Client: My target is a LytR/AlgR family response regulator from Flavihumibacter: MKELVFRTAGKWELVLQEEIQYIESCNKLSKVVTVHREYLLSTPLQVLADHLPPDLFIKVHRSFIVSKLHIRGISKGSVLVADKELPISRLGRSELKQKCRMFV

My starting binder is a nanobody, numbered sequentially rather than by an antibody scheme: DVQLVESGGGLVHPGGSLRLSCAASGRTSSISKMGWFRQAPGKDREFVAAILWATGKTYYADSVQGRFTISRDNDKNSVYLQMNSLKPEDTAVYYCAASVLINDELTPEDYQYWGRGTQVTVSS

A model of the two together, with the target as the first chain:
């Protein structure tokens, strides 16, 4: 089980990788959405992607990284993660098909 | 509570090769990146190479690009530095370092854990 250490508001927060649902780029910040709460980081989305296992975390759009563990459904142009429908790019869809063993 | 132990230093002629090893032990579960720094006599500690633990993405100082290769062995919690085409300017104490922070900073201040260092001497 891999832990991640986020620095938020002068604190160090320990977050389990399996609790992360998705990450969104938002006004030059990265919002990490977990099952418990959200974290706002100044770390760019691509830097976060570089520190996450690619088997579990997929950058599906220039603004979104999703956790494979929390995908609820995949459509032609979107992915459902928890209760949120997120856009996916052509490259993101290709990567989802490869990593999620899609049958569609 | 993370311990880093370097090995593999020594004396080599210019153009030669060395392979440094660094084994991490203790509470290693939150390590996000590991790397190598070096310090020559009378100079500041400088970045050499780093590797991100999750993806294996690597970074190198310009002075070593193409000559040095950093790698990792996840099963052994270890990183390695293959140093080829060594020059006298590469003479330094080499330090293994580890960071828990998720960022793209490569300065010594970004690293929380340090080894004791291993001497590399490149001399005729």
């Amino acid at each position: 089980m891999k832990e991640l250490v986020f620095r938020t508001a002068g604190k160090w927060e320990l977050v389990l990788q399996e609790e992360i649902q998705y990450i969104e780029s938002c006004n030059k910040l990265s919002k990490v959405v977990t099952v418990h709460r959200e974290y706002l980081l100044s770390t760019p989305l691509q830097v976060l992607a570089d520190h996450l296992p690619p088997d579990l975390f997929i950058k599906v759009h220039r603004s979104f990284i999703v956790s494979k563990l929390h995908i609820r459904g995949i459509s032609k142009g979107s992915v459902l993660v928890a209760d949120k429908e997120l856009p996916i790019s052509r490259l993101g869809r290709s990567e989802l098909k490869q990593k999620c063993r899609m049958f569609v | 509570d993370v311990q880093l132990v370097e090995s593999g230093g020594g004396l080599v002629h210019p153009g030669g090769s060395l392979r440094l090893s660094c084994a991490a032990s203790g509470r290693t579960s939150s390590i996000s990146k590991m790397g190598w720094f070096r310090q020559a006599p009378g100079k500041d500690r400088e970045f050499v190479a780093a590797i991100l633990w999750a993806t294996g993405k690597t970074y190198y100082a310009d002075s070593v690009q193409g000559r040095f290769t950093i790698s990792r062995d996840n099963d052994k919690n270890s990183v390695y530095l293959q140093m080829n085409s060594l020059k006298p300017e590469d003479t330094a104490v080499y330090y293994c370092a580890a960071s828990v922070l998720i960022n793209d900073e490569l300065t010594p201040e970004d690293y929380q854990y340090w080894g004791r260092g291993t001497q590399v001497t490149v001399s005729s």

What does the site look like?

Consultant: The binder's CDR2 meets the target's helical Asp50 and His51 and the following loop. CDR3 reaches across that helix and the target's strand residues Leu4, Val5, Phe6 and Trp12, while CDR1 touches target Lys2. All structures and binding outcomes here are predicted, not measured.

Client: What happens to binding if we go with S32D/L52V?

Consultant: It is predicted to improve. In CDR1, Ser32 only grazes target His51, whereas Asp32 hydrogen-bonds to it. In CDR2, the smaller Val52 leaves target Asp50 but stays against His51, which also gains a hydrogen bond from binder Tyr59. Better polar partners for the histidine may explain the gain, though neither mutation can be credited alone. This becomes the running best.

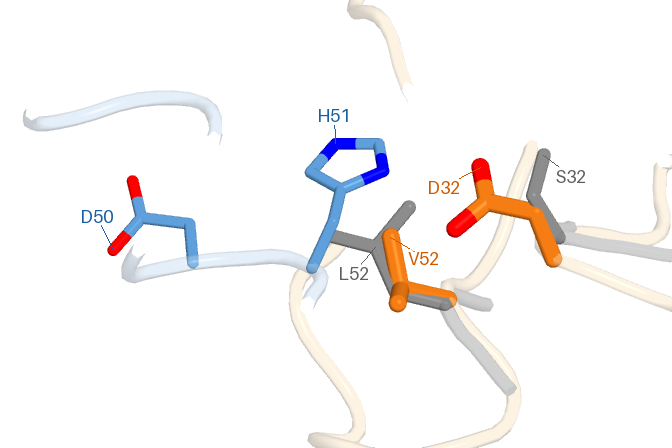
S32D/L52V beside target Asp50 and His51, with old side chains gray, new ones orange and target residues blue. These views use one predicted model apiece and draw its polar contacts as dashes; the description keeps to bonds found in a majority of the models.

Client: How does K33N/K57R affect the thermodynamic favourability of binding?

Consultant: It falls sharply in the prediction, with no reliable placement for the candidate. In the running best, CDR1's Lys33 brushes target His51 and CDR2's Lys57 forms a salt bridge with target Asp50. Arginine keeps that charge, so its shape or the loss of Lys33 may be responsible.

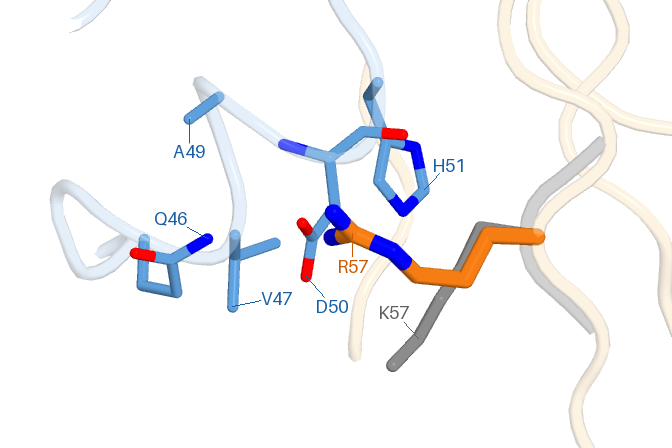
K57R overlaid on the earlier pose, near target Asp50 and His51.

Client: If Y59N/L101S were made, would binding suffer?

Consultant: Yes, predicted binding would suffer badly, and no convincing complex emerges. Binder Tyr59 hydrogen-bonds to target His51, and CDR3's Leu101 rests against target Trp12. Smaller polar replacements probably lack the reach and hydrophobic surface for those roles.

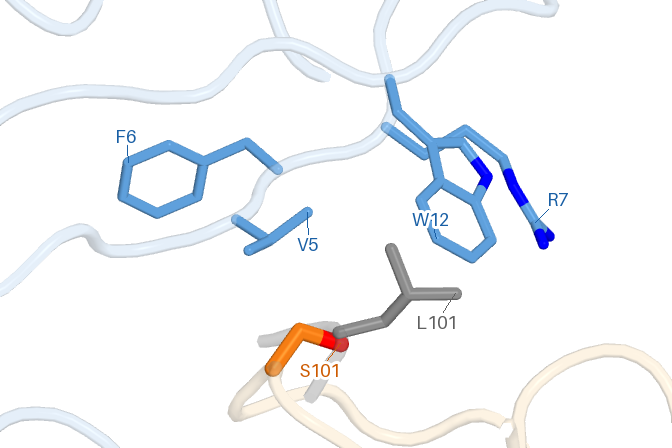
L101S overlaid on the earlier pose, near target Val5, Phe6, Arg7 and Trp12.

Client: Would one anticipate A54R/T55I binding less well than the running best?

Consultant: Yes, much weaker binding is predicted. In CDR2, Arg54 still touches target Pro53, but Ile55 has no hydroxyl to keep threonine's hydrogen bond to the target's Asp50 backbone. Binder Tyr59 also loses target His51, and a new bond from binder Asp104 to that histidine apparently cannot compensate.

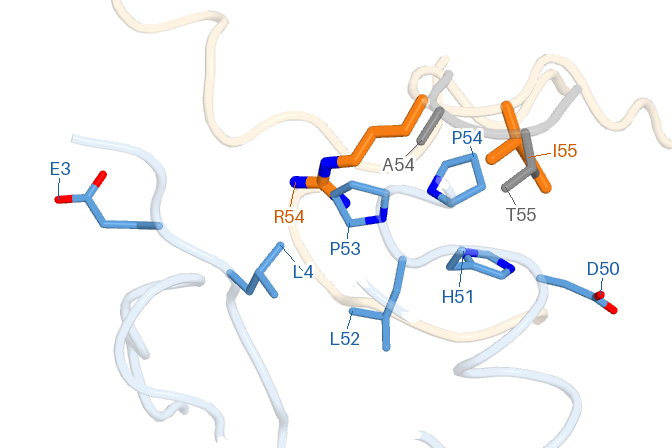
A54R/T55I beside target Asp50, His51, Pro53 and Pro54.

Client: What happens with D32H/N103I?

Consultant: Predicted binding gets far weaker, with no dependable pose. The candidate gives up the Asp32 carboxylate that bonds to target His51, a plausible cost. CDR3's Asn103 bonds to the same histidine through its backbone, so isoleucine's part is harder to judge.

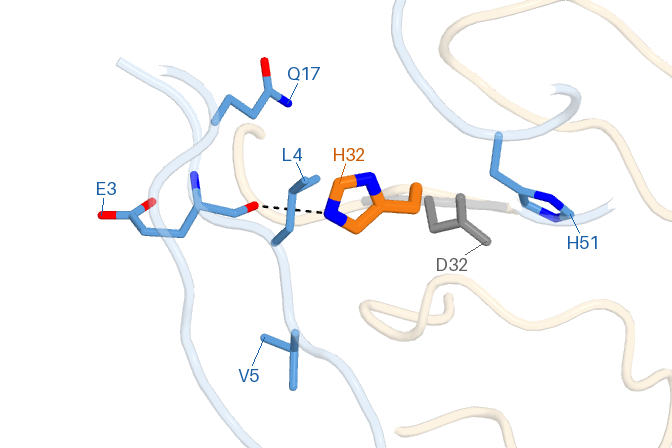
D32H with target Leu4, Val5 and His51.

Client: How is the favourability of binding affected by N103D alone?

Consultant: It goes up in the prediction. Binder residue 103 trades its backbone bond to target His51 for a salt bridge with target Arg7, and binder Leu101 settles against target Phe6 and Arg7. A negative charge seems well suited beside that arginine. The mutation is carried forward.

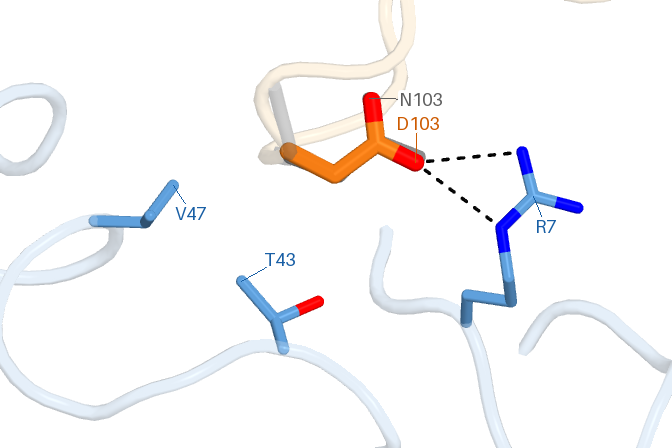
N103D beside target Arg7, Thr43 and Val47.

Client: Would binding suffer with D110T/Y111F?

Consultant: No, it is expected to improve. In CDR3, Thr110 gives up aspartate's salt bridge with target Arg7, but binder Glu105 takes one up, and binder Asp103 gains a hydrogen bond to target Thr43. Residue 111 has no lasting target contact in either form, so the benefit may be an indirect loop adjustment. Both mutations join the running best.

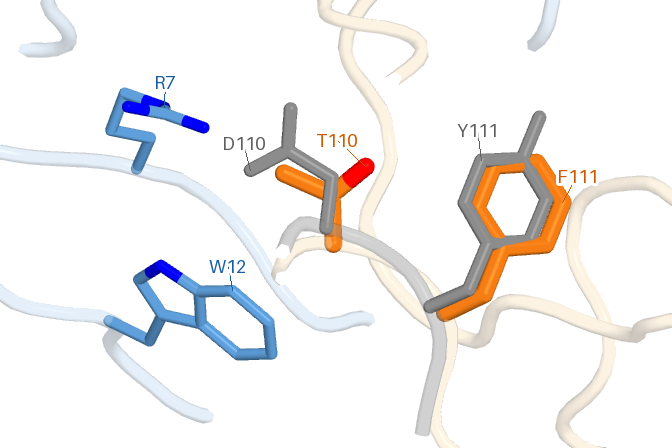
D110T/Y111F with target Arg7 and Trp12.

Client: Would one expect L101M to bind less well?

Consultant: Yes, weaker binding is expected. Binder Leu101 nestles against target Val5, Phe6, Arg7 and Trp12, while methionine keeps only Trp12. Both are hydrophobic, so leucine's particular shape seems to matter.

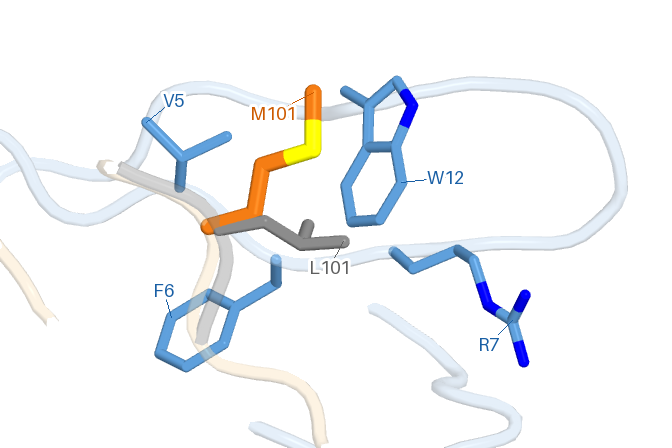
L101M beside target Val5, Phe6, Arg7 and Trp12.

Client: What if we go with A54P/E105R?

Consultant: Modelled binding gets weaker. The binder's new proline touches target Pro53 just as alanine does. In CDR3, however, Arg105 replaces a salt bridge to target Arg7 with a nearby positive charge, making repulsion the likelier cause.

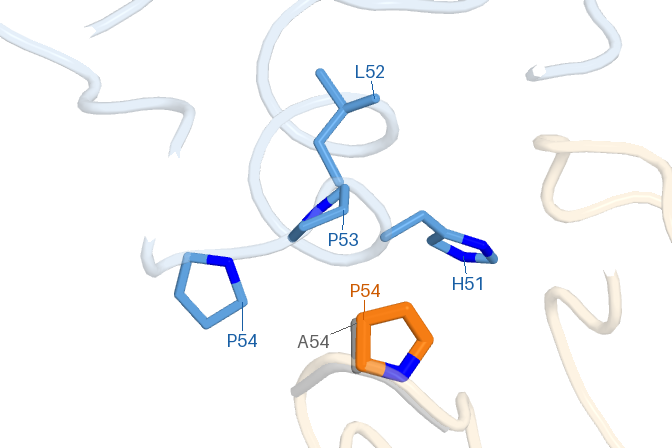
A54P beside target His51, Leu52, Pro53 and Pro54.

Client: How does V100P/D103I affect the thermodynamics?

Consultant: Computed binding becomes far less favourable. In CDR3, Pro100 largely slips off target Val5, and Ile103 cannot keep aspartate's bonds to target Arg7 and Thr43. Binder Gln112 also leaves target Trp12. Either mutation could contribute.

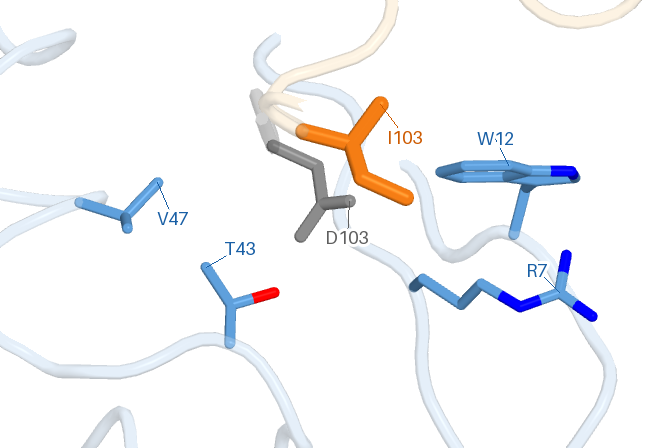
D103I with target Arg7, Trp12, Thr43 and Val47.

Client: If T55W/D103H were made, would binding suffer?

Consultant: Yes, severely, according to the prediction, which finds no trustworthy arrangement. The binder loses both the Thr55 hydroxyl that bonds to the target's Asp50 backbone and the Asp103 charge that pairs with target Arg7. Bulkier rings are probably poor substitutes.

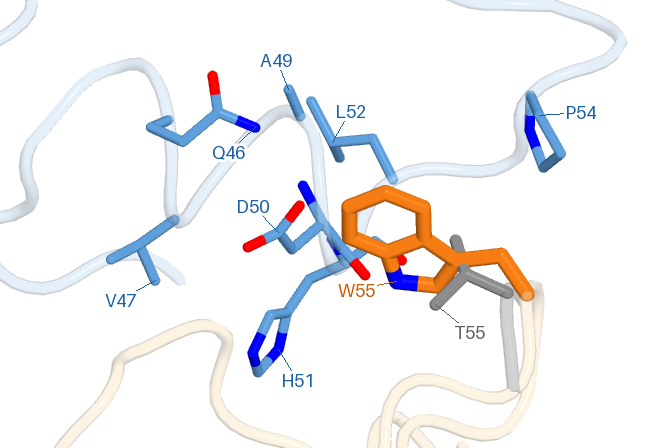
T55W overlaid on the earlier pose, near target Asp50, His51 and Pro54.

Client: Is S29F/V52L expected to bind less well than the running best?

Consultant: Yes, far weaker binding is predicted. CDR1's residue 29 only skims target Lys2 either way. Restoring binder Leu52 regains target Asp50, but binder Thr55 and Tyr59 lose target His51. The larger residue may disturb that cluster, and a new salt bridge between binder Arg27 and target Glu3 does not rescue the candidate.

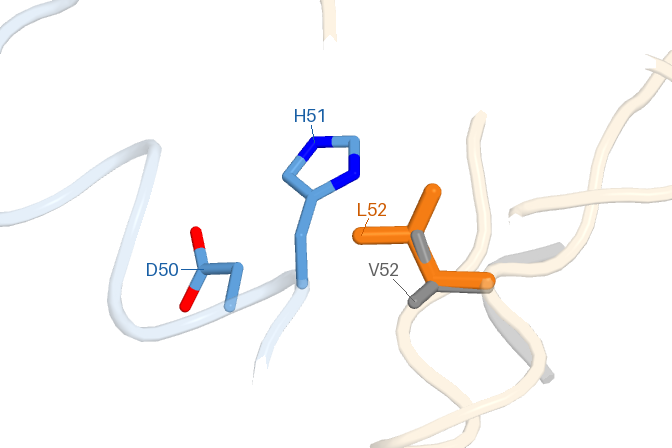
V52L beside target Asp50 and His51.

Client: What happens to binding with D104S/T110D?

Consultant: It is predicted to weaken greatly. In CDR3, Ser104 loses aspartate's contact with target Val47. Binder Asp110 regains its salt bridge with target Arg7, but binder Asp103 loses its bond to target Thr43, and binder Ile102 leaves target Phe6. An added charge pair apparently cannot offset the altered fit.

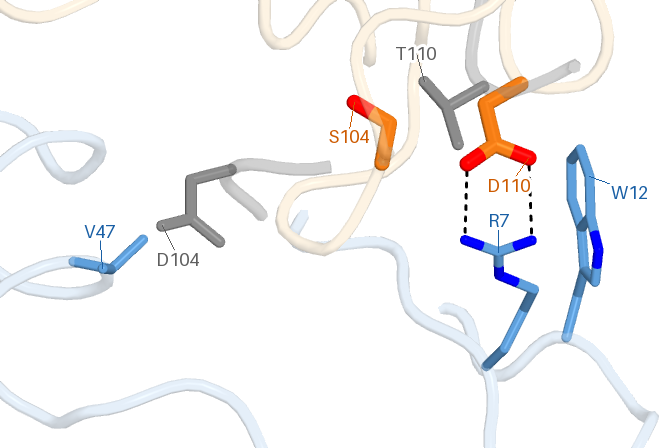
D104S/T110D with target Arg7, Trp12 and Val47.

Client: How is favourability affected by Y59F/L101F?

Consultant: It drops steeply in the prediction. Without the hydroxyl, binder Phe59 cannot hydrogen-bond to target His51 and hardly meets it. Binder Phe101 keeps target Val5 and Trp12 but loses Phe6 and Arg7. Both changes look conservative, yet either could be costly.

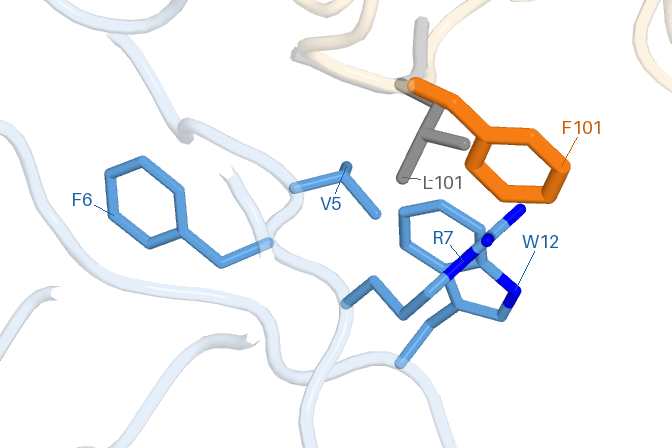
L101F beside target Val5, Phe6, Arg7 and Trp12.

Client: Would I102W make binding suffer?

Consultant: Yes, predicted binding would suffer greatly, leaving no credible pose. CDR3's Ile102 sits among target Leu4, Phe6, His51 and Leu52, and its backbone hydrogen-bonds to that of target Val5. Tryptophan is probably too large for this space.

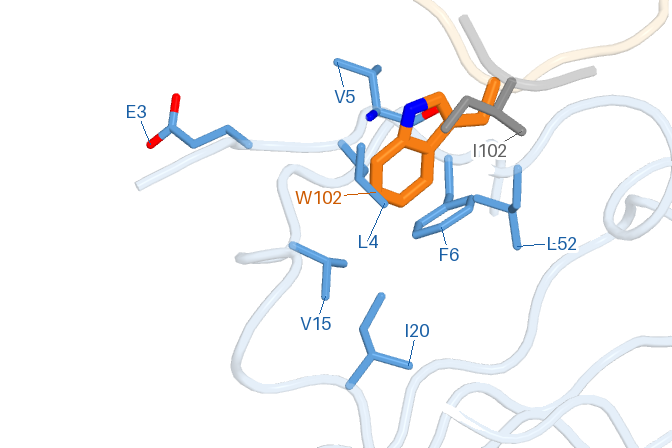
I102W overlaid on the earlier pose, near target Leu4, Val5, Phe6 and Leu52.

Client: Would one anticipate I102P binding less well than the running best?

Consultant: Yes, much poorer binding is expected, again without a reliable complex. Proline lacks a backbone NH and restricts the loop, which may disrupt pairing with target Val5. Together with tryptophan's result, this suggests a need for both a fitting side chain and a suitable backbone.

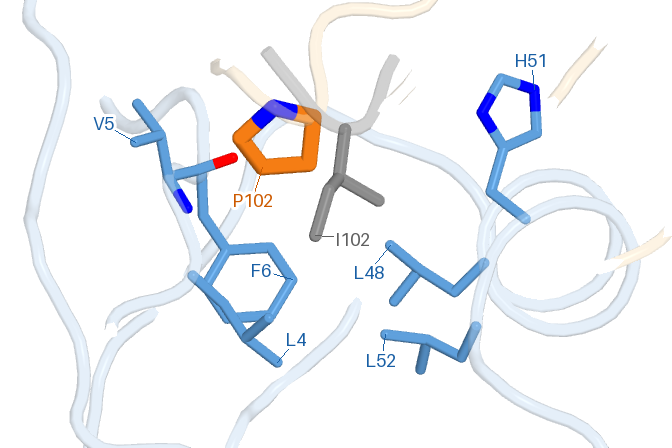
I102P overlaid on the earlier pose, near target Leu4, Val5, Phe6 and His51.

Client: What happens if we choose L101I/D104G?

Consultant: Computed binding gets much weaker. Binder Ile101 retains only target Trp12, and Gly104 scarcely reaches target Val47. Binder Asp103 also loses its bond to target Thr43. Different branching and a more flexible loop may both loosen CDR3.

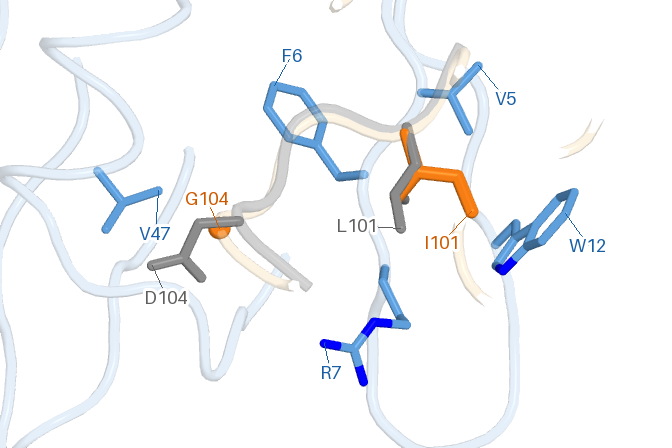
L101I/D104G with target Val5, Phe6, Arg7, Trp12 and Val47.

Client: Which design is best overall?

Consultant: The one carrying S32D/L52V/N103D/D110T/Y111F, which has a confidently modelled interface and far better predicted binding than the start: DVQLVESGGGLVHPGGSLRLSCAASGRTSSIDKMGWFRQAPGKDREFVAAIVWATGKTYYADSVQGRFTISRDNDKNSVYLQMNSLKPEDTAVYYCAASVLIDDELTPETFQYWGRGTQVTVSS

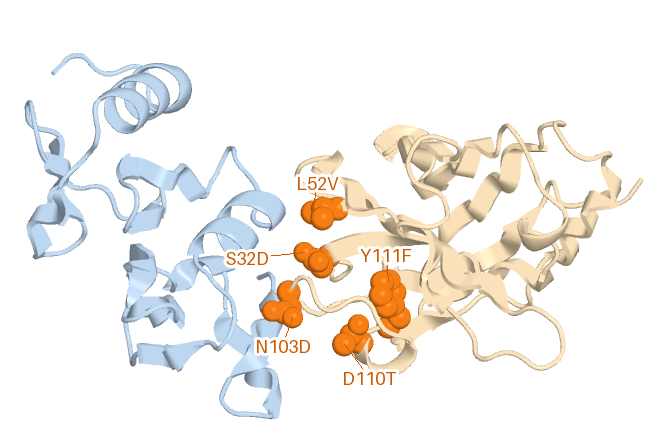
The final complex, with the target pale blue, the binder pale orange and side chains that differ from the start as orange spheres.

Client: What does this target want from a binder?

Consultant: The predictions favour a closely fitted hydrophobic centre in CDR3: Leu101 against the target's strands, and Ile102 between strand and helix, its backbone paired with target Val5. Beside these, they favour acidic residues at binder positions 103 and 105 for target Arg7, with binder Asp104 kept against target Val47.

Around target His51, they favour hydrogen bonds from binder Asp32 and Tyr59, alongside a compact Val52. Target Asp50 is served by the binder's Thr55 hydroxyl and Lys57 charge. Many of these preferences come from paired mutations, so they are less certain than those at 101, 102 and 103.

The predictions argue against reshaping binder Leu101, putting great bulk or proline at 102, placing positive charge beside target Arg7, or removing the polar partners of the target's helix.